Student: The target is a ClbS/DfsB family four-helix bundle protein, with the sequence MPATSKTELLAASEREFSKLQQLLDDLPAMLRLEKDADGISPKDIVGHRAHWIDLFLGWYRDGLAGRPVWFPAKGYKWNETPRYNADLRQRQSGLSWQSVRSLLDSNHAELLALIEGLDEEELYGGPMKGSNNKWTTGRWAEAAGPSHYRSATKYLRQRRTRFEEERDRRNSDVRGQSGVT

The starting minibinder is DDNFDIDAAAKEEGISEENRPDFDAAYKYVRKRYPEIKDPEDLKQDIVIYLGMHQIGIPYLLDDD

Structure prediction before any mutation:
């Protein structure tokens, strides 16, 4: 269920980040940079989540300052985000696993600090300042944080399961082929 | 309640055939999590926002909480 209070939003943010961090810590090293059939790696998932927190923080700051807010980014409409996200993956291609992990950790800490510094009215009292839709600041924060962490966790658990199944199949084939055990 | 034409919405937003499954998944997500959204333009905008934000891993938005 969507969060409807500061307390619920903080709880969801911390819970879902903790789950994601634990999964990332346990992800097999050989899997971390492996592209799937769609060209997506676990590193790409982490870098994406980190970057979109930064986008949200920027929207919030620009709106608060009375500056124009460009959703999702200057030069891109929402229906152009496939190109935006592909460009992002290319820009992040030189980052290491640890670098995208550090970006996520840092941006998550900044997101929590923002939420903790706002009251109920600022989070849920009306549309986020500068927004052209009805979404509250709390709804945007939930989408950039806990919702993103939850989808990343579920995706990465499935990637790990497939990786482990392929490894087990390969090991079974090696034992059957050699016949020494 | 089915006044929403998802095919027309995808066409209006220029959703490619490659991205159409993710668009459909975002639609299901919005309808499940925010069933009170009835205005077609609001619904279309929400779909495109979630699609953009969750491009990577979109199919996993459909899991029940």
């Amino acid at each position: 269920m969507p969060a409807t209070s500061k307390t619920e939003l903080l709880a969801a943010s911390e819970r879902e980040f903790s789950k994601l961090q634990q999964l990332l810590d346990d992800l097999p090293a050989m899997l971390r940079l492996e592209k799937d059939a769609d060209g997506i790696s676990p590193k790409d998932i982490v870098g994406h989540r980190a970057h979109w927190i930064d986008l949200f923080l920027g929207w919030y700051r620009d709106g608060l300052a009375g500056r124009p807010v460009w959703f999702p980014a200057k030069g891109y409409k929402w229906n152009e985000t496939p190109r935006y996200n592909a460009d992002l993956r290319q820009r992040q291609s030189g980052l290491s696993w640890q670098s995208v992990r550090s970006l996520l950790d840092s941006n998550h800490a900044e997101l929590l600090a923002l939420i903790e510094g706002l009251d109920e009215e600022e989070l849920y009292g009306g549309p986020m300042k500068g927004s052209n839709n009805k979404w509250t600041t709390g709804r945007w924060a939930e989408a950039a944080g806990p919702s993103h962490y939850r989808s990343a966790t579920k995706y990465l658990r499935q990637r790990r399961t497939r990786f482990e199944e392929e490894r087990d199949r390969r090991n079974s084939d090696v034992r059957g082929q050699s016949g020494v055990t | 309640d089915d006044n929403f034409d998802i095919d027309a919405a995808a066409k209006e937003e220029g959703i490619s055939e490659e991205n159409r499954p993710d668009f459909d998944a975002a639609y299901k997500y919005v309808r499940k999590r925010y069933p009170e959204i009835k205005d077609p333009e609001d619904l279309k905008q929400d779909i495109v926002i979630y699609l953009g934000m969750h491009q990577i891993g979109i199919p996993y938005l459909l899991d029940d909480d």

All structures and binding outcomes here are computed predictions, not measurements.

The binder's Ile49, in helix 3, packs against the target's Trp78, Trp135 and Trp140. Is there any binding benefit from I49L?

Tutor: None. It's a large predicted liability. Leucine reaches the same tryptophans, but the binder's Tyr50, Ile56 and Tyr60 lose hydrogen bonds to the target. Its different branching may shift how the helix sits.

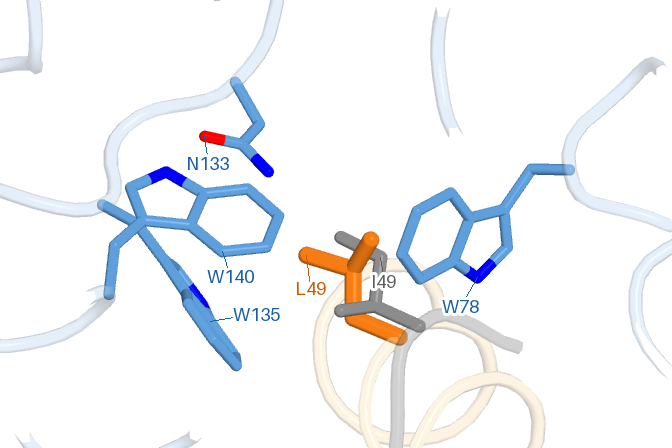
I49L beside the target's Trp78, Trp135 and Trp140, with the old side chain gray, the new one orange and target residues blue. The close-ups each come from a single predicted structure, whose polar contacts are dashed; the text follows the consensus of the predictions, so the two can differ.

Student: In binder helix 4, Tyr60 lies against the target's Lys154, Tyr155 and Gln158, hydrogen-bonding to the last. Does Y60F improve on the template, our best design so far?

Tutor: No, predicted binding is on a par, so Tyr60 stays. Phenylalanine keeps the packing without the hydrogen bond, suggesting the hydroxyl adds little.

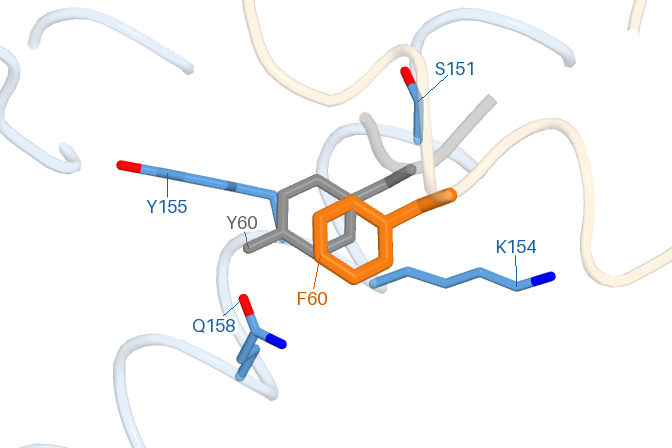
Y60F with the target's Lys154, Tyr155 and Gln158.

Student: The binder's Tyr50, in helix 3, rests on the target's Trp135 and hydrogen-bonds to its Arg139. Could Y50F boost binding?

Tutor: No, it is predicted to reduce binding sharply. The ring still meets Trp135, but the bond to Arg139 goes. A ring with no polar tip may sit poorly beside that charge.

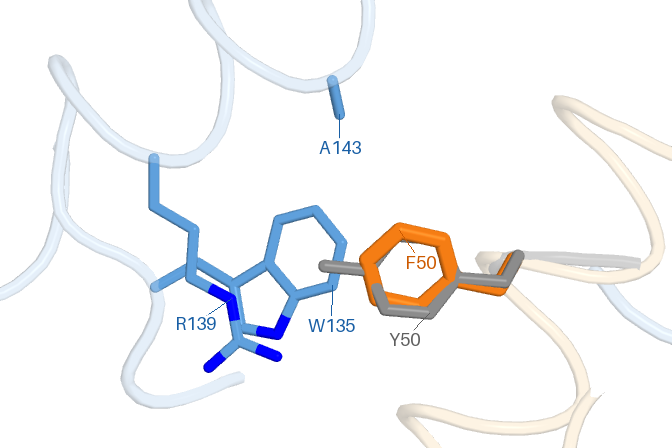
Y50F with the target's Trp135 and Arg139.

Student: Gln55, in the binder loop after helix 3, touches the target's Asn85. How should the Q55E variant rank?

Tutor: Above the template in predicted binding, so it becomes the new template. Glutamate hydrogen-bonds to Asn85 and forms a salt bridge with the target's Arg89. That charge pairing probably outweighs a backbone hydrogen bond lost by the binder's Ile56.

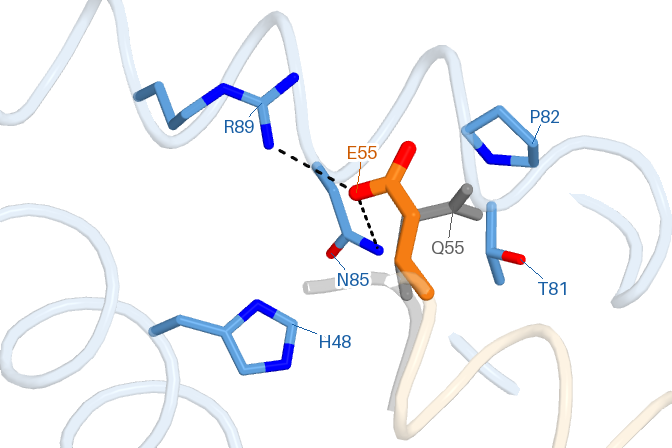
Q55E with the target's Asn85 and Arg89.

Student: Next door, the binder's His54 packs against the target's Ser147 and His148 and hydrogen-bonds to Ser151. Does H54F make a weaker binder?

Tutor: No, a stronger one in the prediction, and it joins Q55E in the template. Phenylalanine lies against all three residues. The binder's Ile56 regains its backbone bond to the target's Arg49, while Glu55 loses its hydrogen bond to Asn85. A nonpolar side chain may be easier to bury here than histidine.

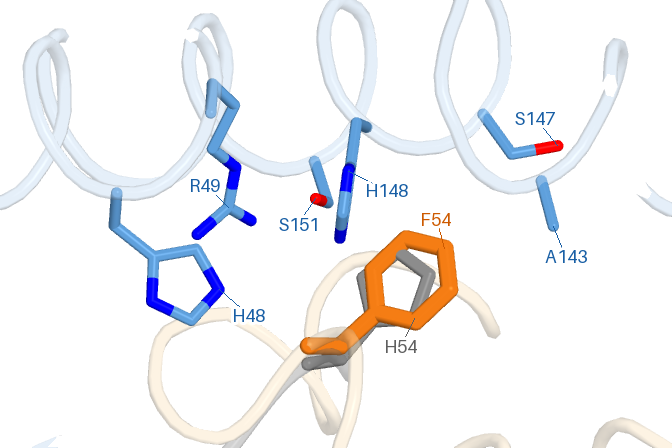
H54F with the target's Ser147, His148 and Ser151.

Student: On this updated template, what's the outcome of I49L, at the binder's contact with the target's Trp78, Trp135 and Trp140?

Tutor: A predicted reduction. Leucine again touches those tryptophans, but the binder's Val48 slips off Trp78. Losing on both templates suggests that this pocket prefers isoleucine's shape.

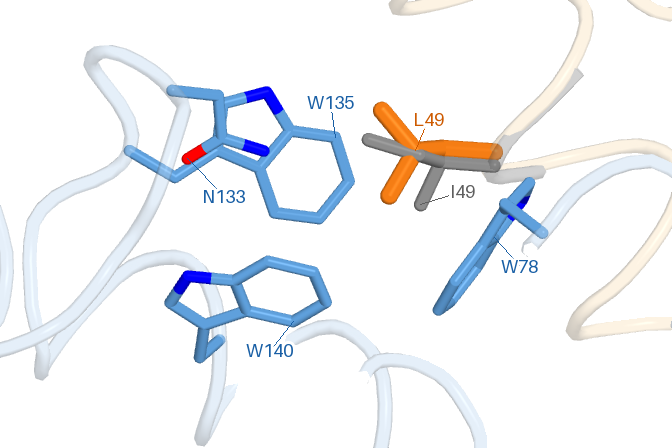
I49L on the updated template, with the target's Trp78, Trp135 and Trp140.

Student: The backbone of Gly52, in binder helix 3, hydrogen-bonds to the target's Asn85. Any benefit from G52V?

Tutor: None. It's a computed liability. Valine keeps that bond and adds contact with the target's Trp52, Trp78 and Thr81, but the binder's Met53 loses Trp78. The added bulk probably disturbs its neighbor's fit.

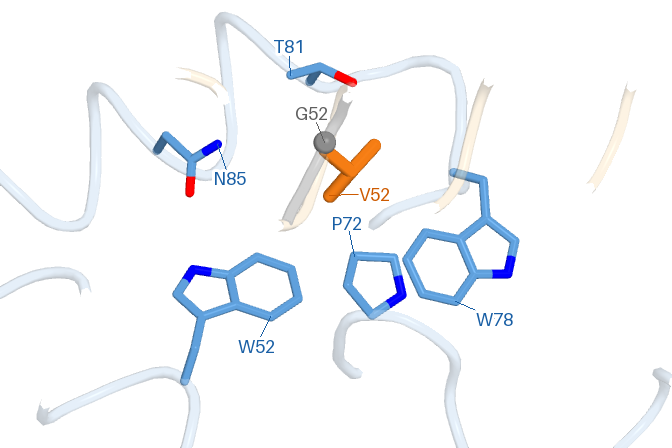
G52V with the target's Trp52, Trp78, Thr81 and Asn85.

Student: Back to the binder's Tyr50, which meets the target's Trp135 and Arg139. Compared with the template, does Y50L improve binding?

Tutor: No, modelled binding is about equal, and tyrosine stays. Leucine only grazes Trp135 and makes no bond to Arg139, so that bond alone can't account for the Y50F result. The template has changed since then, and the contacts don't explain the difference.

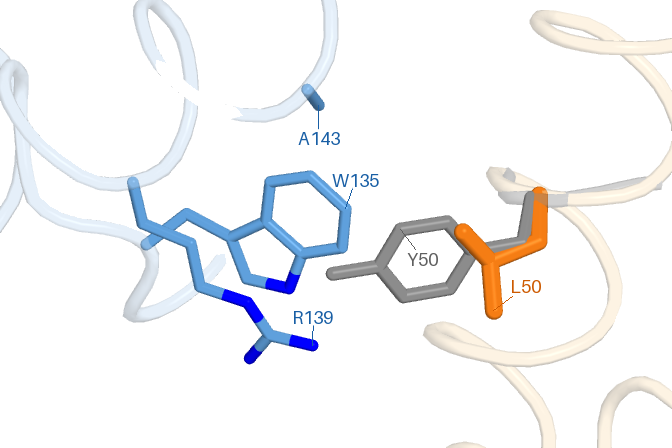
Y50L with the target's Trp135 and Arg139.

Student: Asp46, in binder helix 3, packs against and hydrogen-bonds to the target's Trp135, and forms a salt bridge with its Arg139. Could D46L boost binding?

Tutor: No, a large drop is expected. Leucine still touches Trp135 but can make neither polar interaction. The tryptophan's NH and the arginine's charge likely need the carboxylate as a partner.

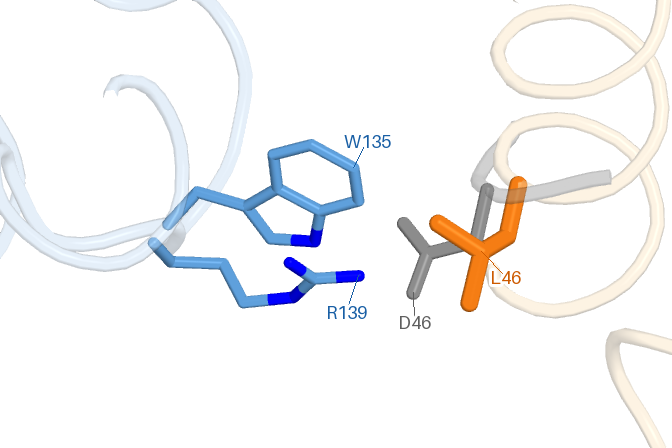
D46L with the target's Trp135 and Arg139.

Student: The binder's Gly52 offers only its backbone to the target's Asn85. Where does the G52E variant rank?

Tutor: Below the template, by prediction. Glutamate keeps the backbone bond and reaches the target's Trp78, Thr81 and Pro82 without finding a salt bridge. As with valine, the binder's Met53 loses Trp78, which points to crowding.

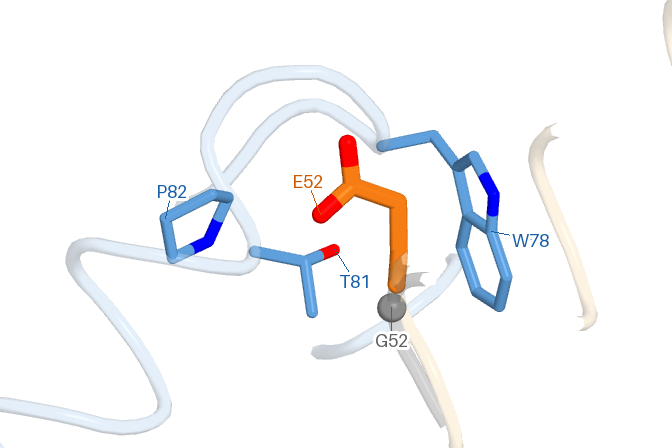
G52E with the target's Trp78, Thr81 and Pro82.

Student: Arg33, in binder helix 2, packs against the target's Met1 and Pro2, hydrogen-bonds to Met1's backbone and pairs with Glu142. Does R33Y weaken binding?

Tutor: No, predicted binding is stronger, and the replacement is carried forward. Tyrosine keeps the packing and gives up both polar interactions. Elsewhere, the binder's Tyr60 gains a backbone bond to the target's Arg150, and its acidic tail rearranges its salt bridges with Arg150 and Lys154. Removing a positive charge from near Arg150 may help, though the cause is uncertain.

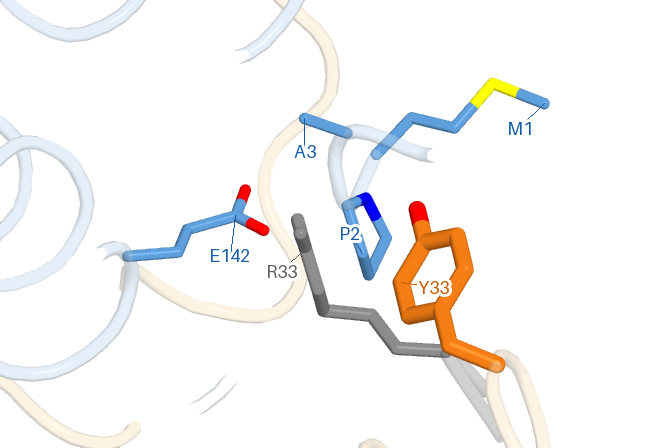
R33Y with the target's Met1, Pro2 and Glu142.

Student: The binder's Phe54 now covers the target's Ala143, Ser147, His148 and Ser151, with a backbone bond to Arg49. What's the outcome of F54V?

Tutor: No meaningful shift is predicted, so Phe54 remains. Valine keeps the backbone bond but loses the packing, while the binder's Ile56 picks up the target's Ile40. The earlier gain may therefore owe more to removing histidine than to adding a large ring.

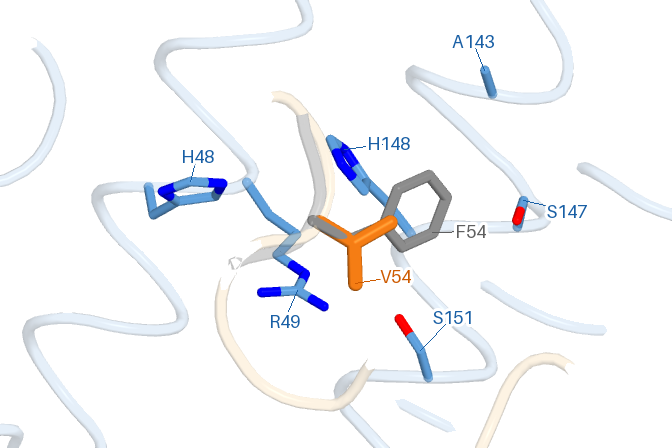
F54V with the target's Arg49, Ala143, Ser147, His148 and Ser151.

Student: Asp65, at the tip of the binder's tail, forms salt bridges with the target's Arg150 and Lys154. Any benefit from D65E?

Tutor: No predicted benefit, no harm, and Asp65 stays. Glutamate makes no lasting contact with the target. Salt bridges from a chain end are probably too fleeting to contribute much.

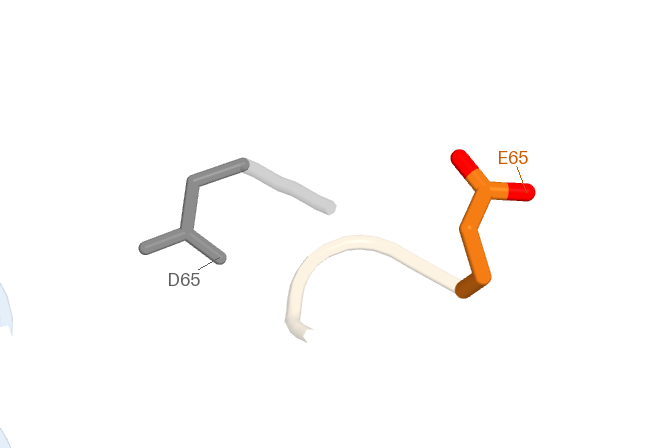
D65E, with the old binder laid onto the new pose and no target residue near enough to draw.

Student: Ile37, in the binder loop after helix 2, only brushes the target's Arg139. Does I37A improve on the template?

Tutor: No, computed binding is comparable, so the template is unchanged. Alanine has no persistent target contact, and there was apparently little to lose at this edge.

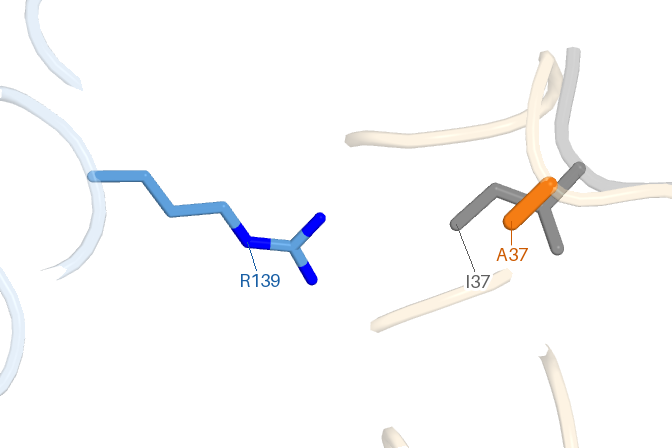
I37A with the target's Arg139.

Student: Could G52L boost binding, where the binder's glycine backbone bonds to the target's Asn85?

Tutor: No, it is expected to reduce binding. Leucine retains the bond and touches the target's Trp78, Thr81 and Pro82. But the binder's Met53 again loses Trp78, and its Glu13 and Val48 lose the target's Asn79. Branched, charged or greasy, each side chain tried seems to get in the way.

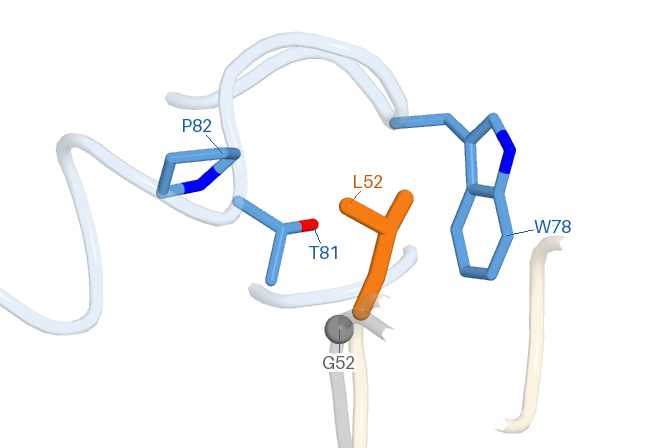
G52L with the target's Trp78, Thr81 and Pro82.

Student: Which design is best overall?

Tutor: The one carrying R33Y, H54F and Q55E, which is predicted to bind far better than the start, with a confidently modelled interface. Its sequence is DDNFDIDAAAKEEGISEENRPDFDAAYKYVRKYYPEIKDPEDLKQDIVIYLGMFEIGIPYLLDDD

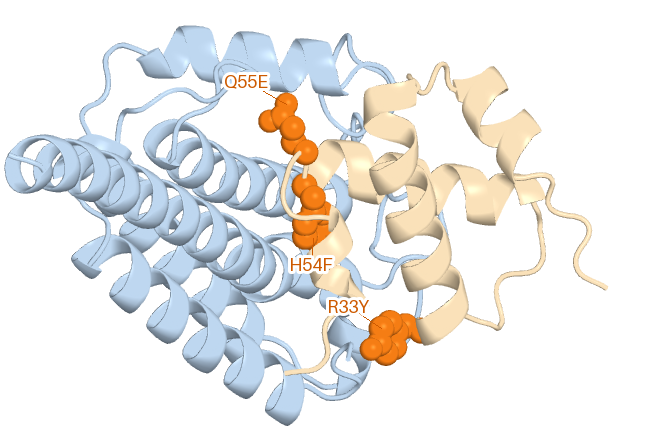
The final complex, with the target pale blue, the binder pale orange and side chains that differ from the start as orange spheres.

Student: What does this target want from a binder?

Tutor: The predictions favor a close fit of binder helix 3 against the target's tryptophans. That means isoleucine at 49, glycine at 52 and aspartate at 46 to pair with the target's Trp135 and Arg139. The binder's Met53 nestles among the target's Trp52, Trp78 and Trp140, though no variant replaces it.

Around that core, they favor glutamate at binder position 55, facing the target's Arg89, a nonpolar residue at 54, and tyrosine over arginine at 33. Position 50 accepts tyrosine or, on the template tested, leucine. Positions 37, 60 and 65 tolerate the replacements tried.

The changes to avoid, by these predictions, are leucine at 46 or 49, phenylalanine at 50 and added bulk at 52, where new contacts come at the expense of existing ones.